# Substitutions in a nanobody against a Glycomyces glycosyltransferase

Our target is a glycosyltransferase family 1 protein from Glycomyces: MTVLFVAPKSAWRRALAAETRAAADAGHRVRLLAEEHPDWELTPLDERVEVAWTGASEIRAPEPTFVAIVLRRIPLAILRRLGRGPLRGLPSWWRRTVLGPITRRRWPQTQALREAHRRAAVEAVLAEGDFDWLVLHEPQAVELSAAALPALLEARPDLVTTFSFETRAEAARA

Our starting nanobody, numbered sequentially along its chain, is: EVQLVESGGGLVQAGGSLRLSCVASGISLSSFYNAWYRQPPGNERDWVATISKRKAIYADSVKGRFTVSRDNAKNTLYLQMNSLEPEDTATYYCWDSNKSIWGQGTLVTVSS

Computed backbone of the complex, before any changes:
């Protein structure tokens, strides 16, 4: 069978890595929608897992030109050149004191863009339909798939939908 | 080295058409999906379209006017833009889900 894991925020990476490995060990073709995170190096995915990344972590709300040039690029370029020895802290100080409040004010915009990106990614993998077993591995996966699920289940009455692989495998095959 | 290179942008009058290309080098385009995004001047990057092996999905603002396609033999992603409006003015980026990488973008300007 082809098992599609949907984890658009990849909050439970250790469990996700274990469950995808278990599905591959059981002889399934494993597909996974996941989000980039440095901690994947600590819990690497099995080589047999076909991964699609959401790309959401790369999305940032654009800065106004004045902020990008006058408050970020030019000051940081100057401070990095001056920031040797006892002045090494100046670029960090500038980021925290001047740029931090600006970035914090824009955070809701960045989050809205990331959520739209995650929704588009989930819609794309569900529309492809290359799976027999859908694992909605986190609450956000359920939320983002809710609009598409009724039509999908009506078109595919044999589709298996679960919240984890281990629960489905143990119940069905044990 | 791995990169995506967009091309085909330019200046066009409202109601006109453009075809953008994104050529991947150093990798094959994703087996899952690829996407186009756009960033209007001074605004946030917006999703435009996504294409998987057999399906294409579009943002409401471009549905019916834009068509995304992929040529795996040429390792190229396309965006056909018809009935262009001034609101479509943006830098357009392609994106690959497998490597999670972006191109440098190609500027599209739609004049009224």
């Amino acid at each position: 069978m082809t098992v599609l894991f949907v984890a658009p925020k990849s909050a439970w990476r250790r469990a996700l890595a274990a469950e995808t490995r278990a599905a591959a060990d059981a002889g399934h073709r494993v597909r996974l929608l996941a989000e980039e995170h440095p901690d994947w190096e600590l819990t690497p995915l099995d080589e047999r897992v076909e991964v699609a990344w959401t790309g959401a972590s790369e999305i940032r709300a654009p800065e106004p030109t004045f902020v990008a040039i006058v408050l970020r690029r030019i000051p940081l370029a100057i401070l990095r050149r001056l920031g040797r020895g006892p002045l090494r802290g100046l670029p960090s100080w500038w980021r925290r004191t001047v740029l931090g409040p600006i970035t914090r004010r824009r955070w809701p915009q960045t989050q809205a863009l990331r959520e739209a990106h995650r929704r588009a990614a989930v819609e794309a993998v569900l529309a492809e339909g290359d799976f027999d077993w859908l694992v909605l591995h986190e609450p956000q996966a359920v939320e983002l798939s809710a609009a598409a699920l009724p039509a999908l289940l009506e078109a595919r009455p044999d589709l298996v939908t679960t919240f984890s692989f281990e629960t489905r495998a143990e119940a069905a095959r044990a | 080295e791995v990169q995506l290179v967009e091309s085909g942008g330019g200046l066009v009058q409202a109601g006109g058409s453009l075809r953008l290309s994104c050529v991947a080098s150093g990798i094959s385009l994703s087996s899952f999906y690829n996407a186009w995004y756009r960033q209007p001047p001074g605004n946030e990057r917006d999703w435009v379209a996504t294409i998987s092996k057999r399906k294409a999905i579009y943002a409401d603002s471009v549905k019916g006017r834009f068509t995304v396609s992929r040529d795996n033999a040429k390792n190229t992603l396309y965006l056909q833009m018809n009935s262009l409006e001034p609101e479509d003015t943006a830098t357009y980026y392609c994106w690959d889900s497998n490597k999670s990488i972006w191109g440098q973008g190609t500027l599209v300007t739609v004049s009224s």

Every structure and every change in binding we discuss is predicted, and none has been measured.

## I57V+N98G

If we make I57V in CDR2 and N98G in CDR3, the binder is predicted to bind about equally well. The starting design cannot be placed reliably on the target, so we have no old contacts to compare. In the mutant, V57 rests against target A127, while G98 only grazes target V51 and W53. The starting design remains our reference.

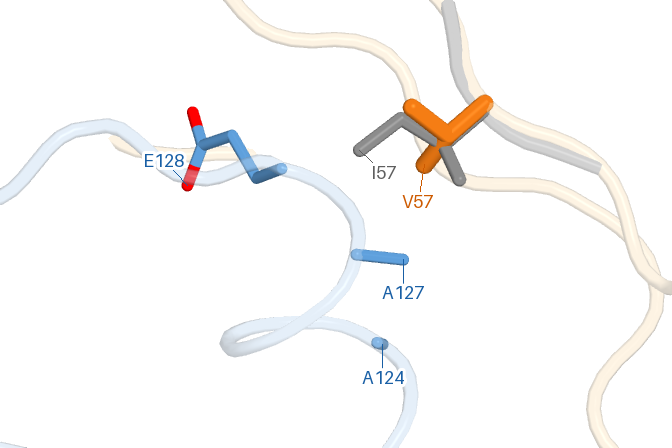
I57V near target A124, A127 and E128, with the old binder laid onto the new pose, the old side chain gray, the new one orange and target residues blue. Dashes in these pictures mark polar contacts in a single prediction; a bond that most other predictions lack is treated as absent in the text.

## F32W+Y33N

The F32W+Y33N mutant is expected to bind less strongly. It enlarges one CDR1 aromatic and swaps its neighbor for a small amide. Neither design has a trustworthy pose, so contacts cannot tell us why, and we keep neither substitution.

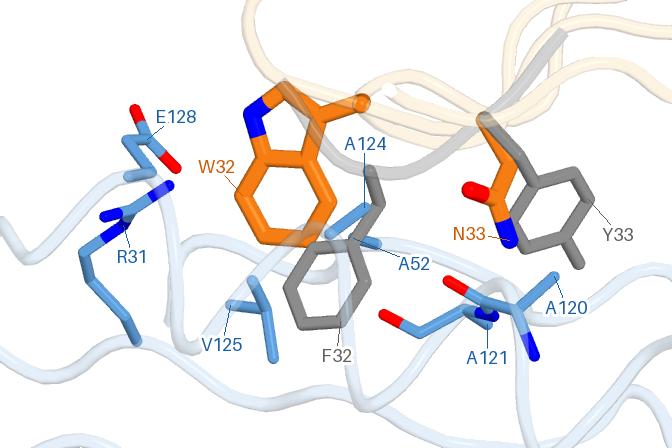
F32W+Y33N near target R31, A52, A121 and V125, with the old binder laid onto the new pose.

## S52R+I57L

Taken as a pair, S52R+I57L is predicted to disfavor binding. In CDR2, a small hydroxyl side chain becomes long and positive, and an isoleucine becomes its isomer. Again we have no dependable geometry to interpret, and the reference stands.

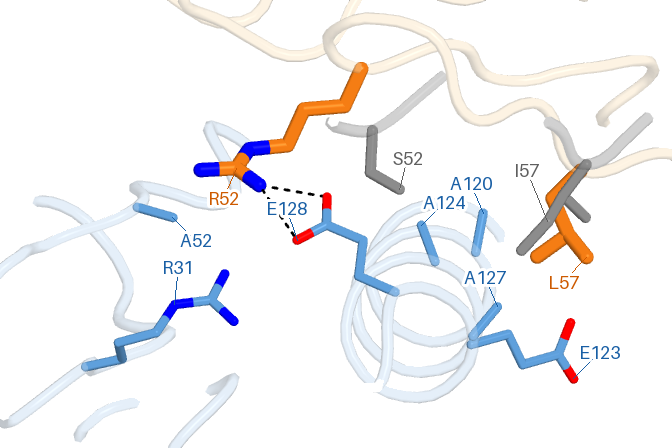
S52R+I57L with target A120, A124, A127 and E128.

## K55I+N98T

Against the reference, K55I+N98T is predicted to give a better binder. We now get a credible pose, in which I55 of CDR2 lies against E123, A124 and A127 on a target helix. Alanines offer small nonpolar surfaces, which plausibly suit isoleucine better than charged lysine. In CDR3, T98 just brushes target V51 and W53. The contacts point toward I55, but we cannot separate the two substitutions, and both go into the new reference.

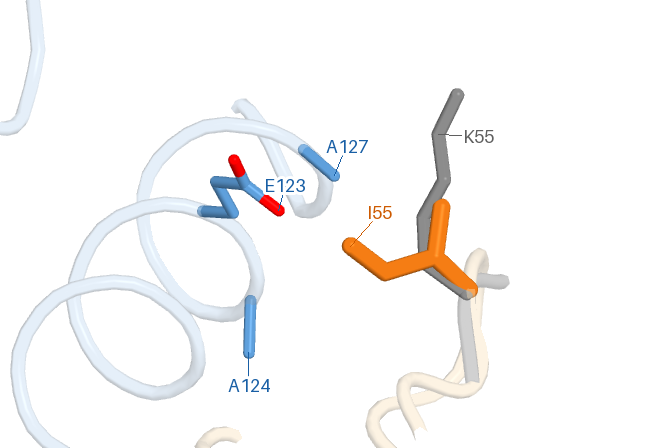
K55I beside target E123, A124 and A127, with the old binder laid onto the new pose.

## S97P+S100Y

Following S97P+S100Y in CDR3, the binder is expected to bind much more tightly. Like the serine before it, P97 touches target A52 and shares a backbone hydrogen bond with target W53, and its ring may steady that arrangement. Binder S100 already hydrogen bonds to target E36 and leans on target W53. Tyrosine keeps both contacts, reaches target E58 with another hydrogen bond, and lies against both glutamates.

Over in CDR2, S52 leaves target A124 and hydrogen bonds to target E128, as do the backbones of binder K53 and R54. So the gain may be spread across both loops. This mutant becomes the reference.

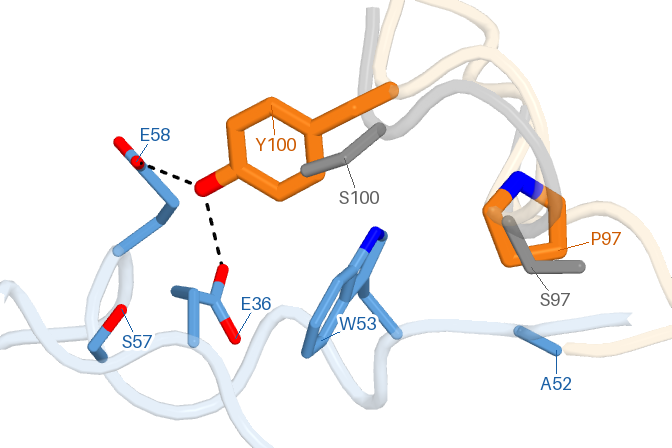
S97P+S100Y with target E36, A52, W53 and E58.

## F32L+R54V

If we make F32L+R54V, the binder is predicted to bind far worse. In the reference, F32 nestles among target R31, E50, V51, A52 and V125, while binder R54 lies along target A127 and E128. The mutant has no reliable pose. Leucine may underfill the aromatic site, or the branched valine may disturb the backbone hydrogen bond to target E128. We discard both.

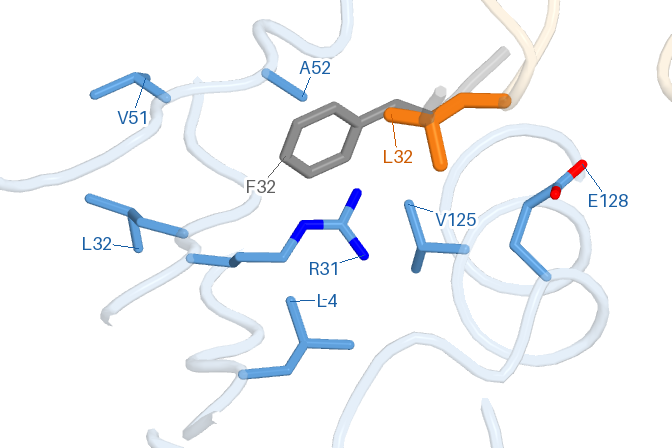
F32L among target R31, V51, A52 and V125.

## K53Y+I55Y

The K53Y+I55Y mutant is expected to bind much less strongly. Binder K53 normally holds target E128 through packing and a backbone hydrogen bond, and binder I55 covers the helix next to it. With tyrosines there, the binder's placement becomes uncertain. Perhaps the rings are too bulky for a loop so close to the helix. The reference is unchanged.

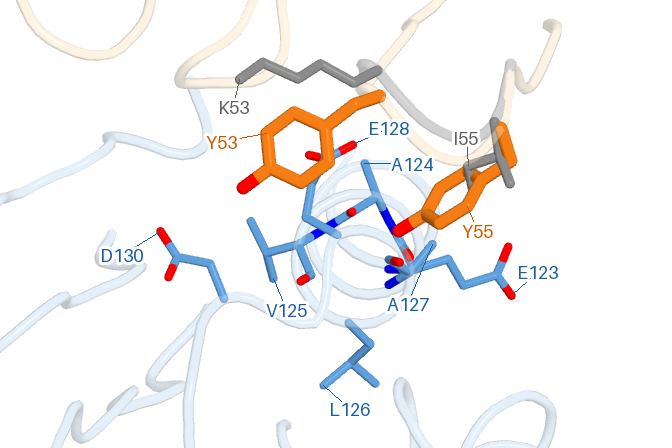
K53Y+I55Y laid onto the earlier pose, near target E123, A124, A127 and E128.

## W95H+P97W

Taken together, W95H+P97W appears in the prediction to strongly disfavor binding. Binder W95 spans target W53, T54 and G55, and binder P97 pairs its backbone with the target strand. No convincing pose survives the change. Histidine offers less surface, and tryptophan at 97 may crowd the backbone pairing, so either could be responsible. We keep neither.

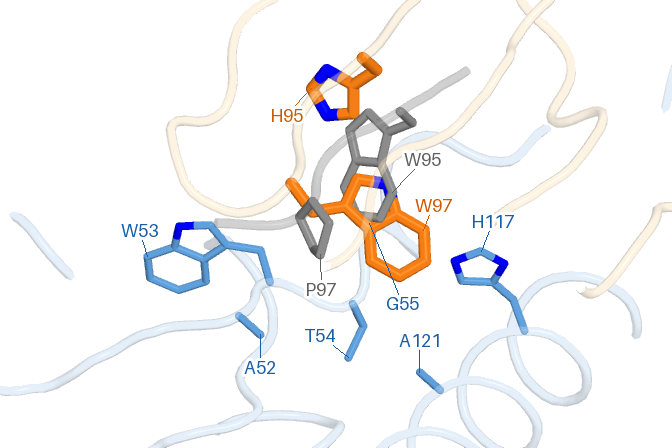
W95H+P97W with target A52, W53, T54 and G55.

## F32Y+R54V

Against the reference, F32Y+R54V is predicted to leave a far poorer binder. The contacts of binder F32 with the target strands, and of binder R54 with the helix end, give way to an unresolved pose. Notice that R54V has now accompanied a large loss beside both leucine and tyrosine at 32. That makes valine a suspect, although position 32 might reject both replacements. The reference holds.

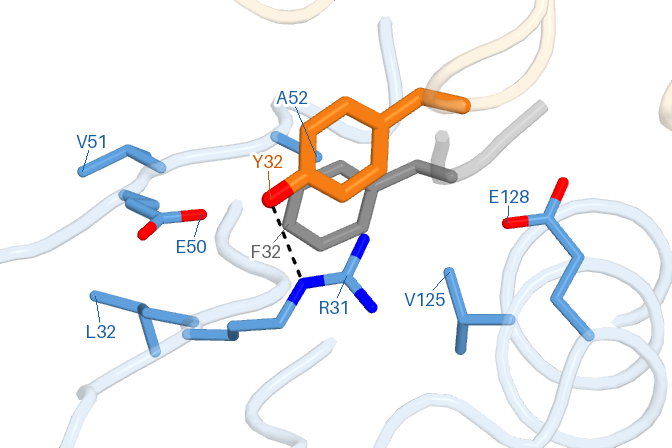
F32Y among target R31, E50, V51, A52 and V125.

## S52L+I57T

Following S52L+I57T, the binder is expected to bind much less tightly. In the reference, S52 hydrogen bonds to target E128, and I57 sits on target A120. Leucine's side chain cannot make that bond, and threonine offers the alanine less nonpolar surface. These are only inferences, because the mutant cannot be positioned with confidence. We set it aside.

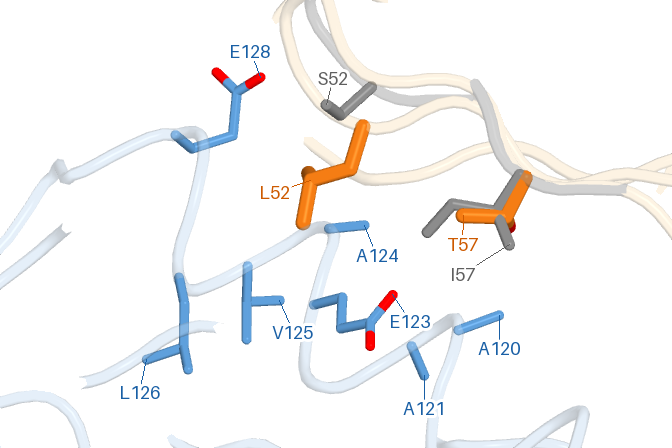
S52L+I57T laid onto the earlier pose, near target A120, A124 and E128.

## S31F+W95I

If we make S31F+W95I, predicted binding is far worse. We remove the CDR1 hydroxyl that hydrogen bonds to target R31, along with the broad CDR3 ring that covers target W53 through G55. Either loss could explain why the mutant finds no clear pose. We stay with the reference.

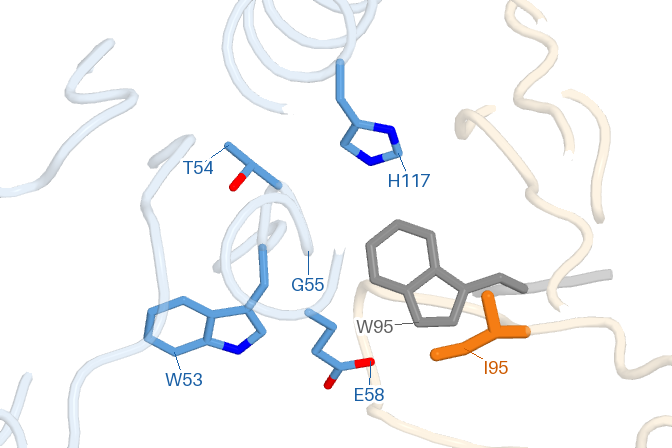
W95I beside target W53, T54 and G55.

## Y33Q+Y100F

The Y33Q+Y100F mutant is computed to bind much less strongly. Binder Y33 hydrogen bonds to the backbone of target W53 and rests on target A121, while binder Y100 bonds to target E36 and E58. We take away the ring at 33 and the hydroxyl at 100, and the pose becomes unreliable. We cannot say which matters more, and neither substitution goes forward.

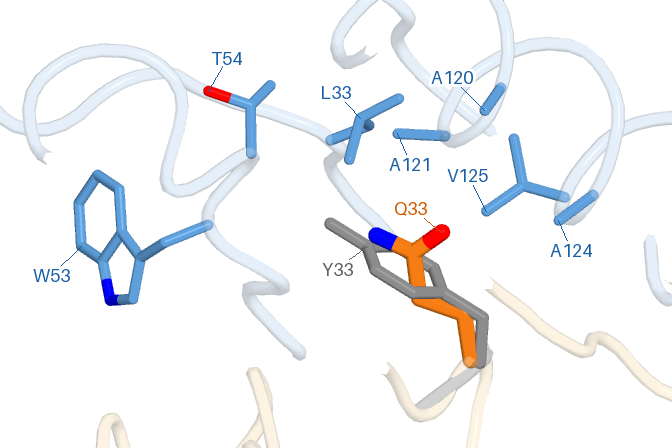
Y33Q laid onto the earlier pose, near target W53, T54, A121 and V125.

## S31Y+K53R

Taken as a pair, S31Y+K53R is predicted to disfavor binding heavily. This time we have a pose to inspect. Binder position 31 loses its hydrogen bond to target R31, and the tyrosine only skims that residue and target E128. Binder R53 still touches E128, but the hydrogen bonds to that glutamate from binder positions 52, 53 and 54 all disappear, and S52 returns to target A124. Losing this polar grip is a likely reason for the drop. The reference stays.

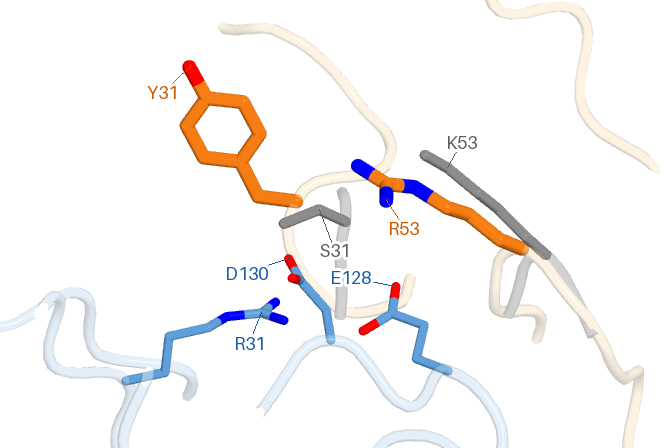
S31Y+K53R with target R31, E128 and D130.

## F32W+T50I

Against the reference, F32W+T50I is predicted to make a better binder. Compared with phenylalanine, W32 gives up target V51 but reaches target L4, L32 and L33, while keeping R31, E50, A52 and V125. In CDR2, T50 touches only target A120, whereas I50 extends to H117 and A121 as well. Both substitutions seem to cover more nonpolar surface.

In the framework, binder E44 gains contact with target A61 and P62, and binder D46 with target L113. In exchange, the binder loses hydrogen bonds from S31 to target R31 and from W47 to target H117, and its I55 leaves target E123.

Recall that F32W fares worse alongside Y33N in the starting design, so the partner or the background evidently matters. We adopt F32W+T50I into the reference.

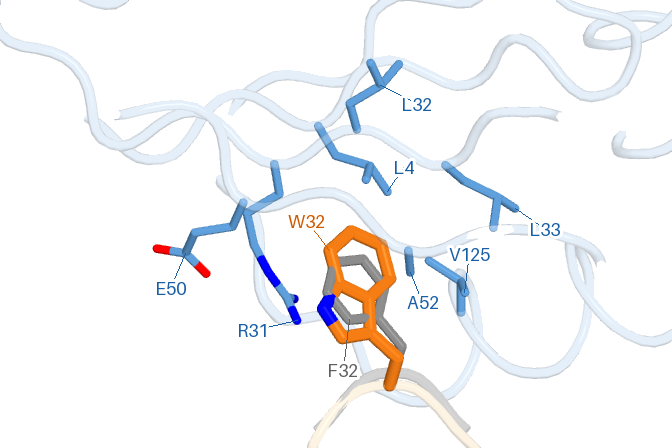
F32W among target L4, R31, L32, L33, E50, A52 and V125.

## P97S+Y100S

Following P97S+Y100S, the binder is expected to bind less tightly. The restored serines keep the backbone bond to target W53 and the hydrogen bond to target E36, but position 100 no longer reaches target E58. Binder W32 also slips away from target L32, L33 and E50. New contacts elsewhere, including binder Y33 with target L33, apparently do not compensate. We retain P97 and Y100.

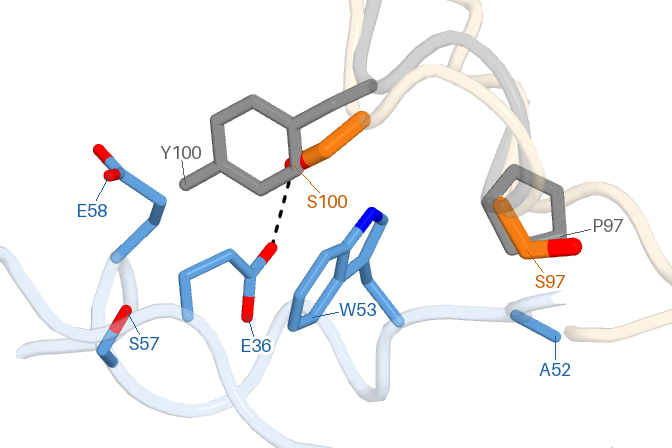
P97S+Y100S with target E36, A52, W53 and E58.

## P97E+Y100F

If we make P97E+Y100F, the binder is predicted to bind far worse. No dependable pose remains. Phenylalanine cannot replace the tyrosine's hydrogen bonds to target E36 and E58. Glutamate at 97 removes the proline's restraint beside target A52 and adds negative charge to a loop that faces acidic residues. Either might do the damage, and we reject the pair.

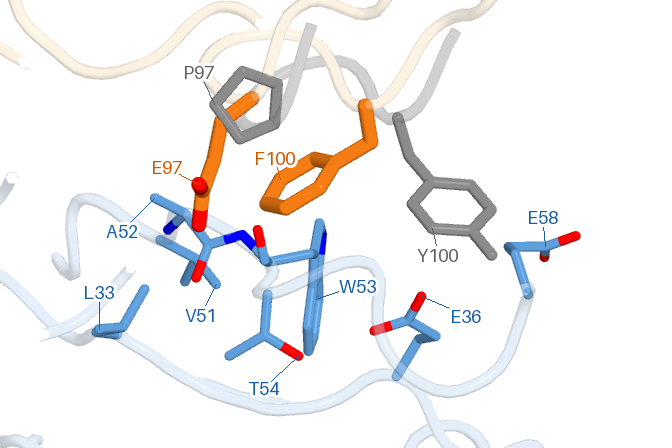
P97E+Y100F laid onto the earlier pose, near target E36, A52, W53 and E58.

## Y33F+P97G

The Y33F+P97G mutant is expected to bind less strongly. In the current reference, Y33 hydrogen bonds to the backbones of target W53 and T54. F33 loses those bonds, though it stays on target A121 and V125 and adds target L33. Binder G97 keeps its backbone bond but no longer touches target A52, and glycine may also loosen the loop. We keep the reference.

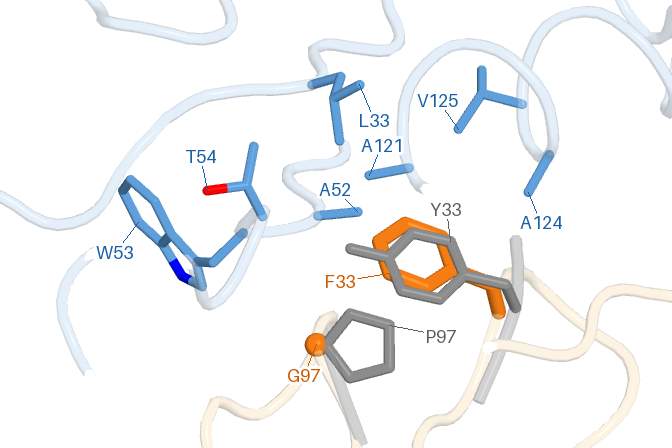
Y33F+P97G with target L33, A52, W53, T54, A121 and V125.

## Y33F+Y100R

Taken together, Y33F+Y100R is predicted to be roughly neutral for binding. Binder F33 lies against target T54, A121 and V125, and binder R100 against target E36 and W53, with none of the tyrosines' hydrogen bonds. So those bonds are not indispensable, perhaps because arginine's charge compensates near the target glutamates. This also casts suspicion on P97G in the previous mutant, without isolating it. The reference is unchanged.

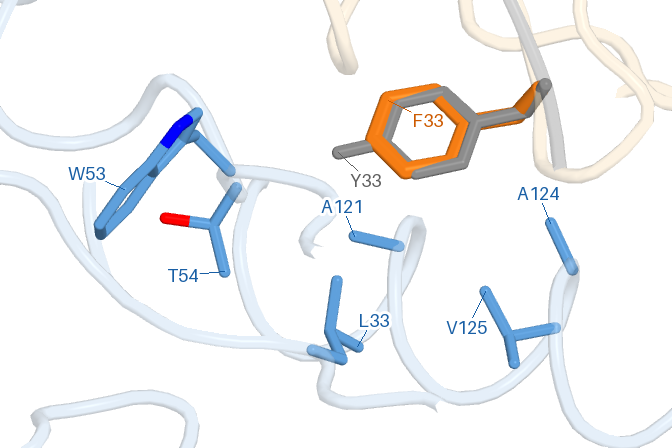
Y33F near target W53, T54, A121 and V125.

## F32W+T50I+K55I+S97P+N98T+S100Y

Our best design overall carries these six substitutions. It has a confidently modelled interface and is predicted to bind far better than the start.

Its sequence is: EVQLVESGGGLVQAGGSLRLSCVASGISLSSWYNAWYRQPPGNERDWVAIISKRIAIYADSVKGRFTVSRDNAKNTLYLQMNSLEPEDTATYYCWDPTKYIWGQGTLVTVSS

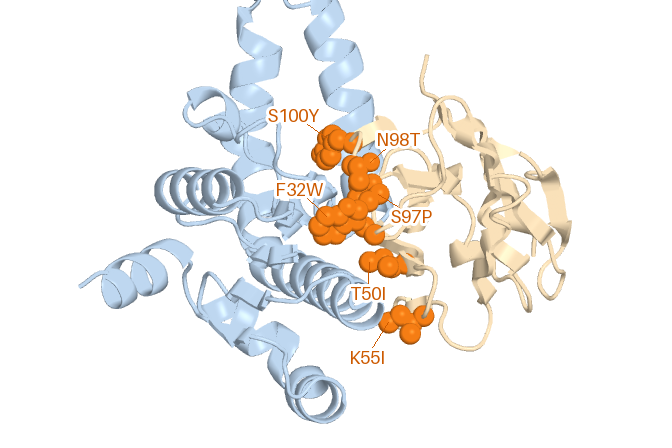
The whole final complex, with the target pale blue, the binder pale orange and the side chains that differ from the start as orange spheres.

So what does this target want? Every mutant changes two residues, so our preferences for single positions are inferences. Along the target strands, the predictions favor large aromatics, with binder W32 reaching the leucines and W95 covering target W53 through G55. They favor a ring at binder 33, and proline at 97, where the backbones pair. At binder 100 they favor tyrosine facing target E36 and E58, with arginine tolerated alongside Y33F.

Along the alanine-rich target helix, the predictions favor isoleucines at binder 50, 55 and 57, while binder S52 and the backbones of K53 and R54 hold target E128. Framework residues extend the interface, notably binder Y37 and W47 on target I59 and H117, though no mutant tests them.

The predictions disfavor pairs that add bulk at binder 31, 52 or 53, put valine at 54, remove the ring at 33, shrink W95, replace P97, or put phenylalanine at 100. In short, they favor nonpolar side chains over the target's alanines and leucines, and hydrogen bond donors facing its E36, E58 and E128.